User: What surface does this nanobody cover on its target, the 2-iminobutanoate/2-iminopropanoate deaminase from Hyphomicrobiales?

Target: MREVMSHKNGPVKFYSDVVKAKGTFLFLAGQVAQHADGSWAEGFEAQTELALTNLKKTLDLAGATIDDIVKVSVFMSDTRYGDIFNRIYGRVFTENKPVRTRIQCGLLAPECLIEIDVIAVVDSE

Starting nanobody: EVQLVESGGGLVQTGDSLRLSCAASGSISDIDSTAWFRQAPGKQRELVARVFNDGRTRYADFAKVRFTISRDTAKQTVYLQMSSLRPEDTAVYYCAVDPGLTKYWGQGTQVTVSS

The two are predicted to dock like this:
């Protein structure tokens, strides 16, 4: 179903260099740190955890889990958040890690510090 | 903290059946799903089957016909019934749960299928 690949002589990383996958592709909308009532988690660490929790809930709509993610794109408001993000991320993505891109950019809500966009692949049916 | 103990592995012959058990203990009040994974030597760990709290199940393509995942909520135990075993099913089988964002793994149980 899926195979992860990385360069042999590099450091241990939070991501794989390539993920090869076959199955049904799931394209998710970007996940932000809003509660169901529209309020925002406060602070980058809390927002990262809630965005990941919302990601897990959205995956569940299609019967998928975090383990099915093949690619993660992360948009964060400040480069100084990188290490905090990796600490949380590394607890969630441990084995057969997805490929990953992270950038600093403006986000479209003033409260929003992070948005997470993923692609997942599941077995047919 | 959650602890998972797999059992039921062993050496069997092609065509045999085997039932694996995953017993959970500790604070597991908010488990969303329980899954079986396997890892053959030199291979990546792969999903075998998953059961969600609401009873939905999901199977890898290789497992859809031959394996059945089930749950006994009273015993906090998840089972993997494996039928028509083949040499390519030889692997260490792990159970996993991920309450919230934290994933917990068992230590694994070896299944070896001889021809």
């Amino acid at each position: 179903m899926r195979e992860v690949m990385s360069h042999k002589n590099g450091p241990v990383k939070f991501y794989s260099d390539v993920v090869k996958a076959k199955g049904t592709f799931l394209f998710l909308a970007g996940q932000v740190a809003q509660h169901a009532d529209g309020s925002w988690a406060e602070g980058f660490e809390a927002q990262t955890e809630l965005a990941l929790t919302n990601l897990k809930k959205t995956l569940d709509l299609a019967g998928a889990t975090i383990d099915d993610i093949v690619k993660v794109s992360v948009f964060m408001s400040d480069t100084r958040y990188g290490d905090i993000f990796n600490r949380i991320y590394g607890r969630v993505f441990t084995e057969n890690k997805p490929v990953r891109t992270r950038i600093q950019c403006g986000l479209l809500a003033p409260e929003c510090l992070i948005e997470i966009d993923v692609i997942a692949v599941v077995d047919s049916e | 903290e959650v602890q998972l103990v797999e059992s039921g592995g062993g050496l069997v012959q092609t065509g045999d059946s085997l039932r694996l058990s995953c017993a959970a203990s500790g604070s597991i009040s908010d488990i969303d799903s329980t899954a079986w994974f396997r890892q053959a030597p030199g291979k990546q760990r792969e999903l075998v089957a998953r059961v969600f709290n609401d009873g939905r199940t999901r199977y890898a393509d290789f497992a859809k016909v031959r394996f059945t995942i089930s749950r006994d909520t009273a015993k906090q135990t998840v089972y993997l019934q494996m039928s028509s075993l083949r040499p390519e099913d030889t692997a260490v089988y792990y159970c996993a749960v991920d309450p919230g964002l934290t994933k917990y793994w068992g230590q694994g149980t070896q299944v070896t299928v001889s021809s």

Reply: It covers the target helix running from E49 to A62, the G63 to T65 loop that follows, and the acidic pair D67 and D68. At the edges it reaches target E3, V4, V92, N96 and the tail from V122 onward. Numbering is sequential along each chain, with no antibody scheme. All structures and binding effects here are computed by a model, not measured.

User: The first mutant changes the binder's F to Y at position 52, Y to H at 59 and G to R at 100. F52 rests on target G63 and T65, Y59 grazes target D123, and the G100 backbone hydrogen-bonds to target K56. In which direction does this push binding?

Reply: Downward, in the prediction, so the starting design stays. Y52 only skims the target, and H59 and R100 make no lasting contact. Binder D98 gains a salt bridge to target K56, but binder R56 loses its hydrogen bond to the target D60 backbone. Looser packing on the loop may contribute, though no single change can be blamed.

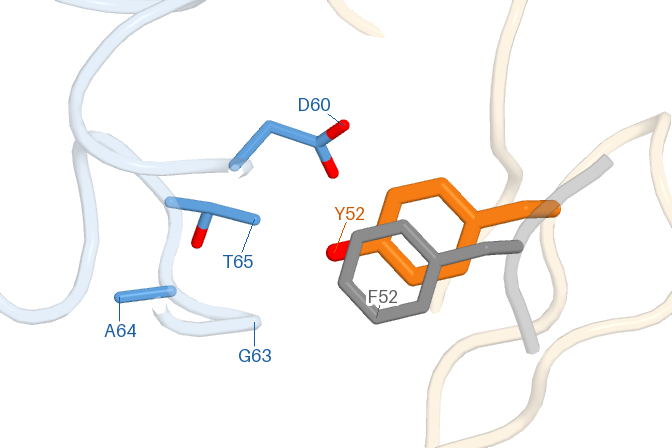
F to Y at position 52 beside target D60, G63, A64 and T65, with the old side chain gray, the new one orange and target residues blue. The close-ups each come from a single predicted structure, whose polar contacts are dashed; a bond that most other predictions lack is treated as absent in the text.

User: Binder L101, in CDR3, lies against target E49, L52 and V92. True or false: L to P at position 101 would outperform the starting design.

Reply: False; it is predicted to do far worse, and the model finds no convincing placement for it. Proline probably cannot reach the largely nonpolar patch that leucine covers, and its ring may also distort the CDR3 backbone.

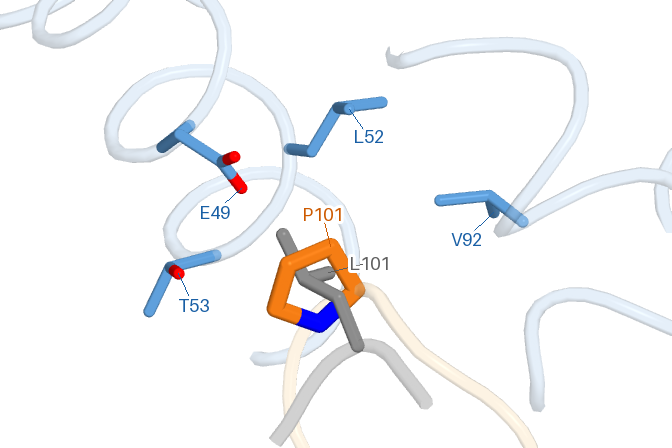
L to P at position 101, with target E49, L52, T53 and V92.

User: Next come D to S at position 32, S to G at 33 and R to Y at 58. D32 brushes target K56, and S33 target T65. R58 hydrogen-bonds to the target G63 backbone, forms a salt bridge with target D68 and leans on target V122. Does affinity improve?

Reply: No, predicted affinity drops sharply, and the binding geometry becomes uncertain. Removing the well-connected arginine is a plausible cause, but this mutant does not separate it from the other changes.

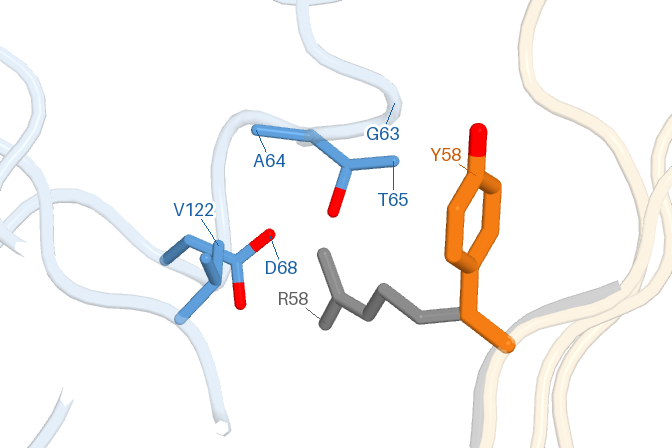
R to Y at position 58, overlaid on the earlier design's pose, with target G63, D68 and V122.

User: Take S to I at position 33, F to L at 52 and R to I at 58, where the old residues all meet the target's G63 to T65 loop. Is binding tightened or loosened?

Reply: Greatly loosened, by the look of the prediction. There is no reliable complex from which to read contacts. Reshaping several side chains around one short loop may spoil their combined fit.

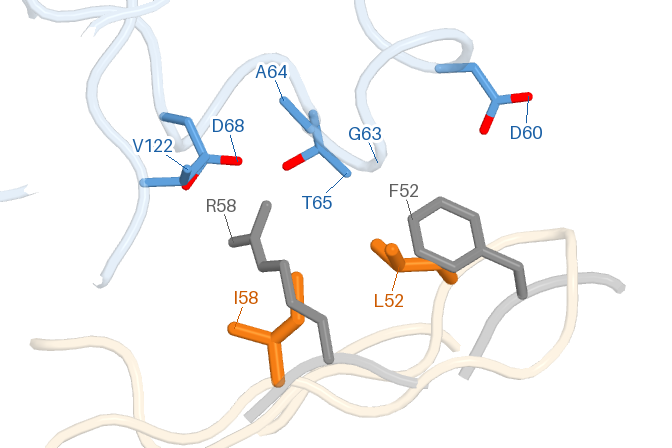
R to I at position 58 and F to L at 52, with target G63, T65, D68 and V122.

User: Say the binder gets R to K at position 56, R to M at 58 and L to Y at 101. R56 pairs with target D60, R58 holds target G63, D68 and V122, and L101 covers target E49, L52 and V92. Gain, loss or no real change?

Reply: A large predicted loss, again with no trustworthy placement. Disturbing CDR2 and CDR3 contacts together probably leaves too little to position the binder. The starting design remains the best design so far.

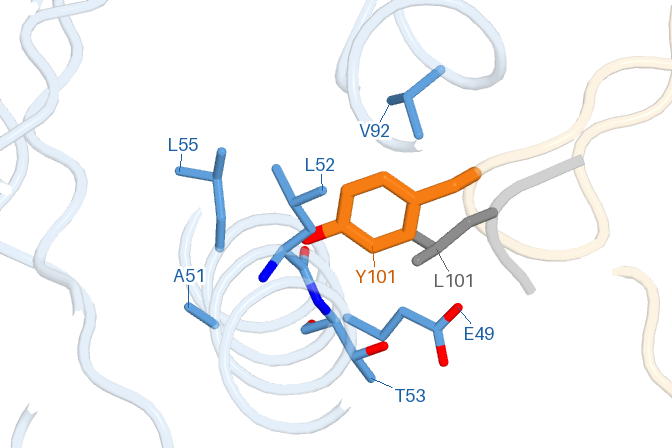
L to Y at position 101, overlaid on the earlier design's pose, with target E49, L52, L55 and V92.

User: Binder I28, in CDR1, has no consistent contact with the target. Which way does I to T at position 28 push binding?

Reply: Upward, the model predicts, and this becomes the best design so far. T28 also stays clear of the target, while binder K64 gains a hydrogen bond to the target E125 backbone. Any benefit seems indirect, since nothing at position 28 itself explains it.

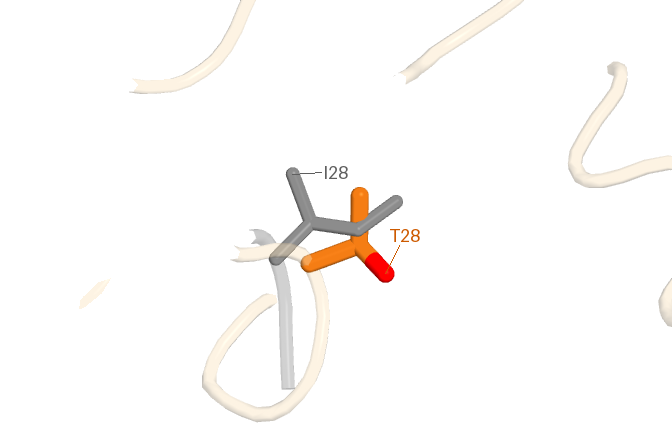
I to T at position 28, with no target residue near enough to draw.

User: On top of T28 come S to T at position 33, R to K at 50 and N to K at 53. Here S33 and N53 lack stable contacts, while R50 lies on target T65, hydrogen-bonds to it and pairs with target D67. True or false: this mutant would beat the best design so far.

Reply: True, it is predicted to bind better, and all three changes carry forward. T33 now presses on target T65. K50 keeps the T65 contacts but forms its salt bridge with target D68, and K53 stays free. Binder R58 gives up target D68 and gains hydrogen bonds to the target backbone at A62 and D123, while binder D98 pairs with target K56. Threonine's added methyl and the rearranged charge pairs may both help, but their shares are unknown.

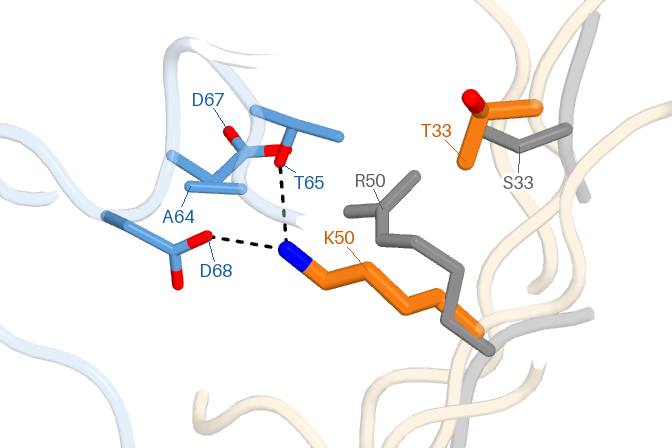
R to K at position 50 and S to T at 33, with target A64, T65, D67 and D68.

User: Binder T34 has no regular target partner. Does T to S at position 34 improve affinity?

Reply: No, computed affinity is about steady, so T34 stays. Serine finds no partner either. Binder F52 adds contact with target A64, apparently to little effect.

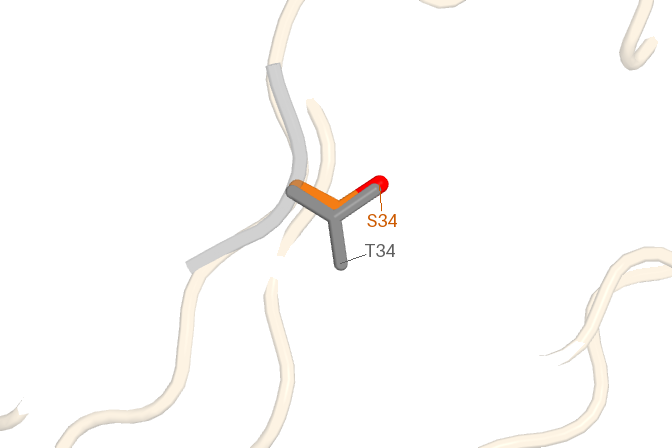
T to S at position 34, with no target residue within drawing range.

User: Consider R to K at position 56, R to F at 58 and Y to R at 59. R56 binds target D60, and Y59 grazes target D123. R58 now bonds to the target backbone at A62, G63 and D123, rests on target V122 and pairs with target E125. Tightened or loosened?

Reply: Loosened considerably, according to the model. K56 and R59 hold nothing consistently, and F58 merely lies against target D123. The likely cost is the loss of both arginines' hydrogen bonds and salt bridges on this acidic surface.

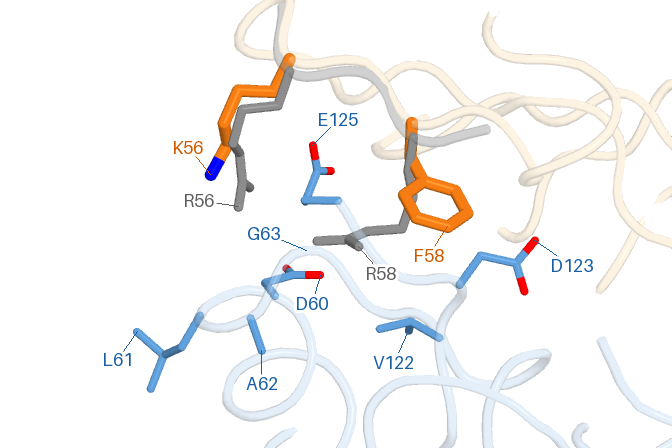
R to F at position 58 and R to K at 56, with target D60, A62, G63, D123 and E125.

User: Suppose the change is D to G at position 30, a CDR1 site without persistent target contact. Gain, loss or no real change?

Reply: No real change is predicted, and D30 is kept. Glycine does not engage the target either, so the charge here seems to matter little.

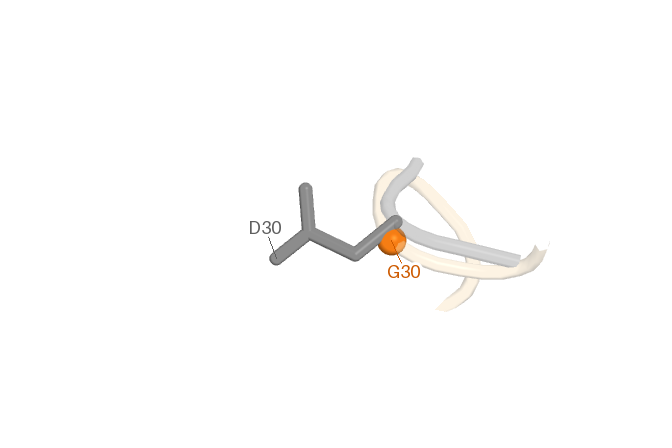
D to G at position 30, with no target residue close enough to show.

User: In which direction does R to K at position 58 alone move binding, given the arginine's hold on the target's loop and tail?

Reply: Downward, by the prediction. K58 only rests against target G63, without the backbone bonds or the salt bridge. Positive charge alone appears insufficient: arginine's flat guanidinium group can donate hydrogen bonds across a wider span than lysine's single amine.

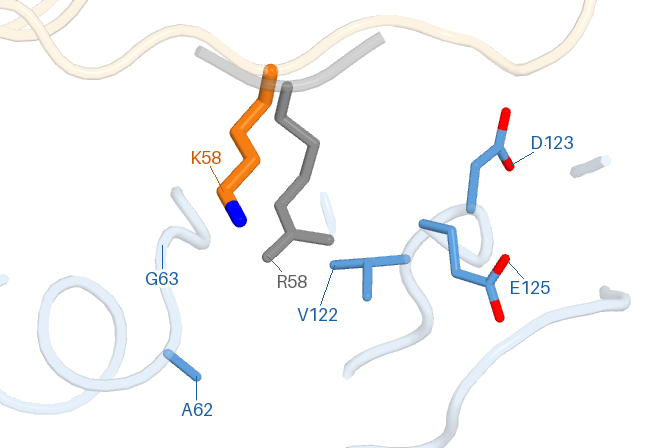
R to K at position 58, with target A62, G63, V122, D123 and E125.

User: True or false: R to N at position 58, replacing that same backbone-binding arginine, would outperform the best design so far.

Reply: False, it is expected to underperform. N58 makes only glancing contact with target G63. Asparagine can donate hydrogen bonds, but it is probably too short to deliver them here.

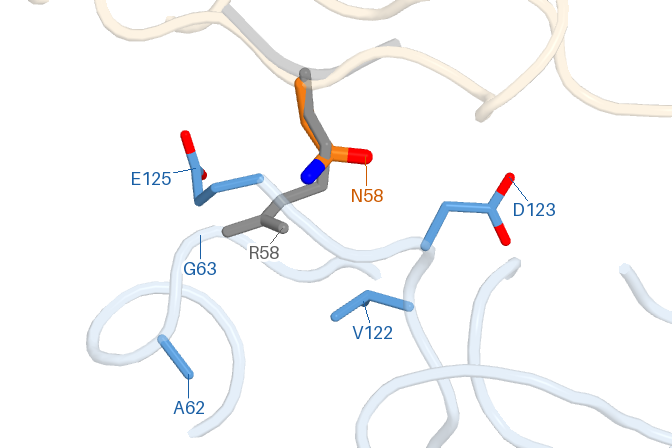
R to N at position 58, beside target A62, G63, V122, D123 and E125.

User: Binder F52 sits on target G63 and T65. Does F to Y at position 52, on its own, improve affinity?

Reply: No, modelled affinity falls steeply. Y52 keeps the packing and even adds a hydrogen bond to the target G63 backbone. However, binder R58 loses its bonds to target A62 and D123 and returns to target D68. The hydroxyl may displace that neighboring arginine, so a new hydrogen bond can cost more than it brings.

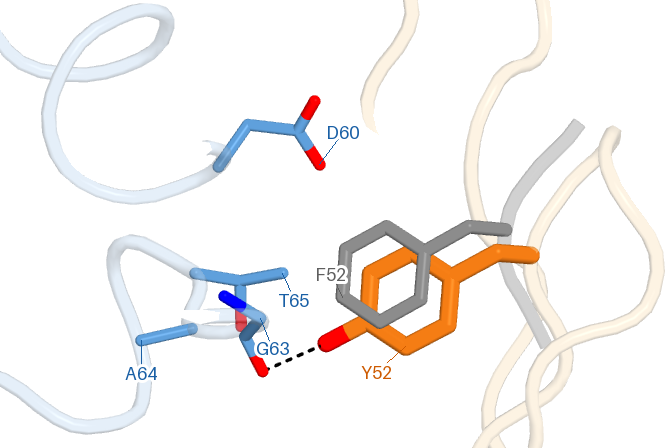
F to Y at position 52, with target D60, G63, A64 and T65.

User: Binder T102, in CDR3, makes no sustained contact. With T to V at position 102, is binding tightened or loosened?

Reply: Seemingly neither, in the prediction, so T102 remains. V102 just reaches target R91. Binder F52 picks up target A64 while binder L101 lets go of target V92, shifts that may offset each other.

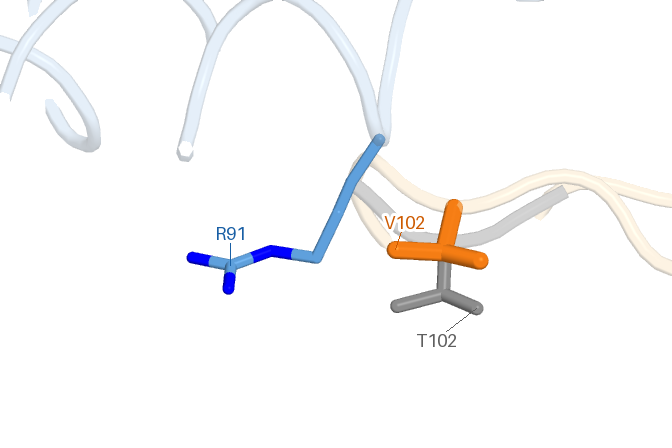
T to V at position 102, with target R91.

User: Binder D32 now lies near target D60, another negative charge. Say the change is D to S at position 32. Gain, loss or no real change?

Reply: No real change in computed binding, and D32 stays. S32 has no firm contact, and binder F52 again adds target A64. Any repulsion relieved is presumably weak.

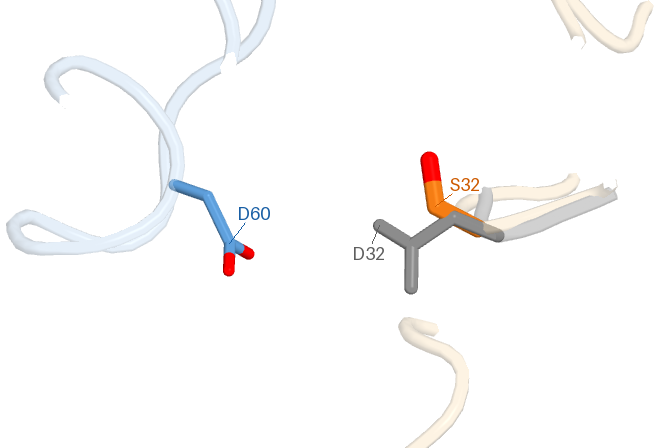
D to S at position 32, with target D60.

User: Which way does R to S at position 58 push binding, taking away the side chain that spans target A62, G63 and the tail?

Reply: Downward, the model indicates. S58 has no lasting hold on the target, and binder D98 loses its salt bridge to target K56. Serine probably lacks the reach this site needs.

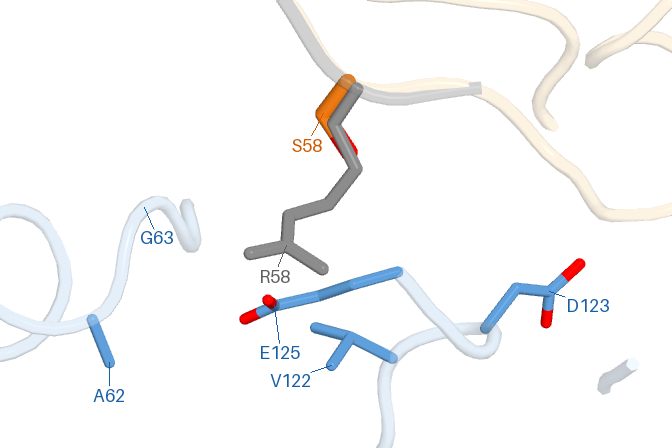
R to S at position 58, with target A62, G63, V122, D123 and E125.

User: Binder P99 lightly brushes target K56. True or false: P to V at position 99 would outperform the best design so far.

Reply: True, predicted binding improves, and V99 is carried forward. Valine also only brushes target K56, but that lysine now packs and forms a salt bridge with binder D32, dropping its bonds to binder D98. Binder R45 gains a salt bridge to target E95, and binder L101 leaves target E49. Removing proline's backbone constraint may let CDR3 and its neighbors settle differently.

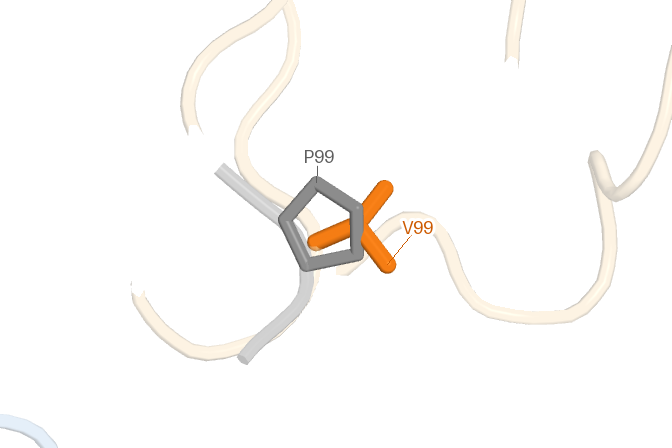
P to V at position 99, with no target residue near enough to draw.

User: In this design, binder R58 bonds to the target backbone at A62 and G63 and lies against target G63 and V122. Does R to I at position 58 improve affinity?

Reply: No, predicted affinity drops. I58 scarcely reaches target G63. Binder L101 regains target E49, but binder T33, R45 and F52 lose target T65, E95 and A64 respectively. Isoleucine's side chain cannot hydrogen-bond, which probably loosens the surrounding fit.

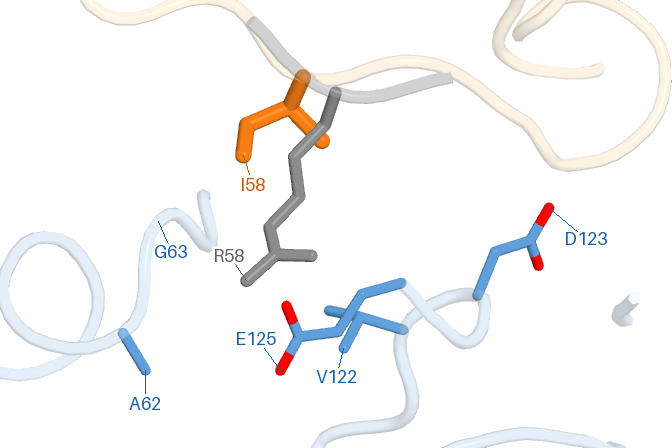
R to I at position 58, with target A62, G63, V122, D123 and E125.

User: Binder F52 covers target G63, A64 and T65 in the best design so far. With F to W at position 52, is binding tightened or loosened?

Reply: Loosened, going by the prediction. W52 keeps that coverage and hydrogen-bonds to target D60, and binder K50 and R58 gain salt bridges to target D67 and D68 respectively. Yet R58 loses its bond to target A62, binder T33 leaves target T65, and binder R45 parts from target E95. Like tyrosine, the larger ring may crowd its neighbors.

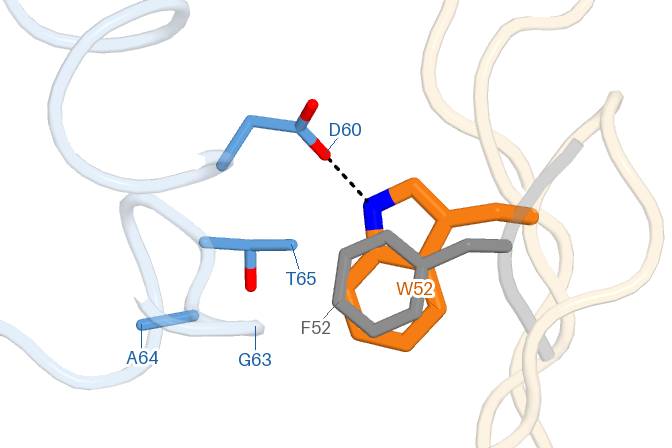
F to W at position 52, with target D60, G63, A64 and T65.

User: Which design is best overall?

Reply: The one combining I to T at position 28, S to T at 33, R to K at 50, N to K at 53 and P to V at 99. It is predicted to bind far better than the start, with a confidently modelled interface.

Its sequence: EVQLVESGGGLVQTGDSLRLSCAASGSTSDIDTTAWFRQAPGKQRELVAKVFKDGRTRYADFAKVRFTISRDTAKQTVYLQMSSLRPEDTAVYYCAVDVGLTKYWGQGTQVTVSS

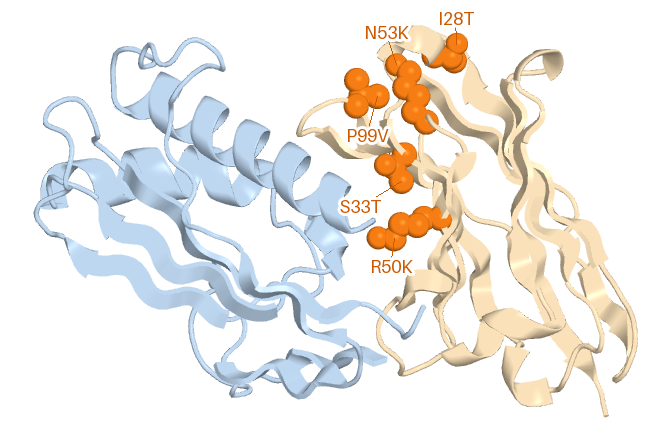
The whole final complex, with the target pale blue, the binder pale orange and side chains that differ from the start as orange spheres.

User: What does this target want from a binder?

Reply: The predictions favor a close fit around target A62 to T65. That means arginine at binder position 58, long enough to hydrogen-bond to the exposed backbone, and phenylalanine at 52, lying on the loop. Lysine, asparagine, serine and isoleucine at 58 are disfavored, as are tyrosine and tryptophan at 52, despite their added hydrogen bonds. At 101, the predictions favor leucine against target L52 and V92, and strongly disfavor proline.

Around this center, the favored design meets acidic residues with basic ones: binder R45, K50, R56 and K103 pair with target E95, D68, D60 and D67 respectively. Binder T33 adds packing on target T65, though none of these residues is tested alone. Threonine at 28 and valine at 99 are favored too, apparently through indirect effects, while the single changes at 30, 32, 34 and 102 bring no predicted benefit.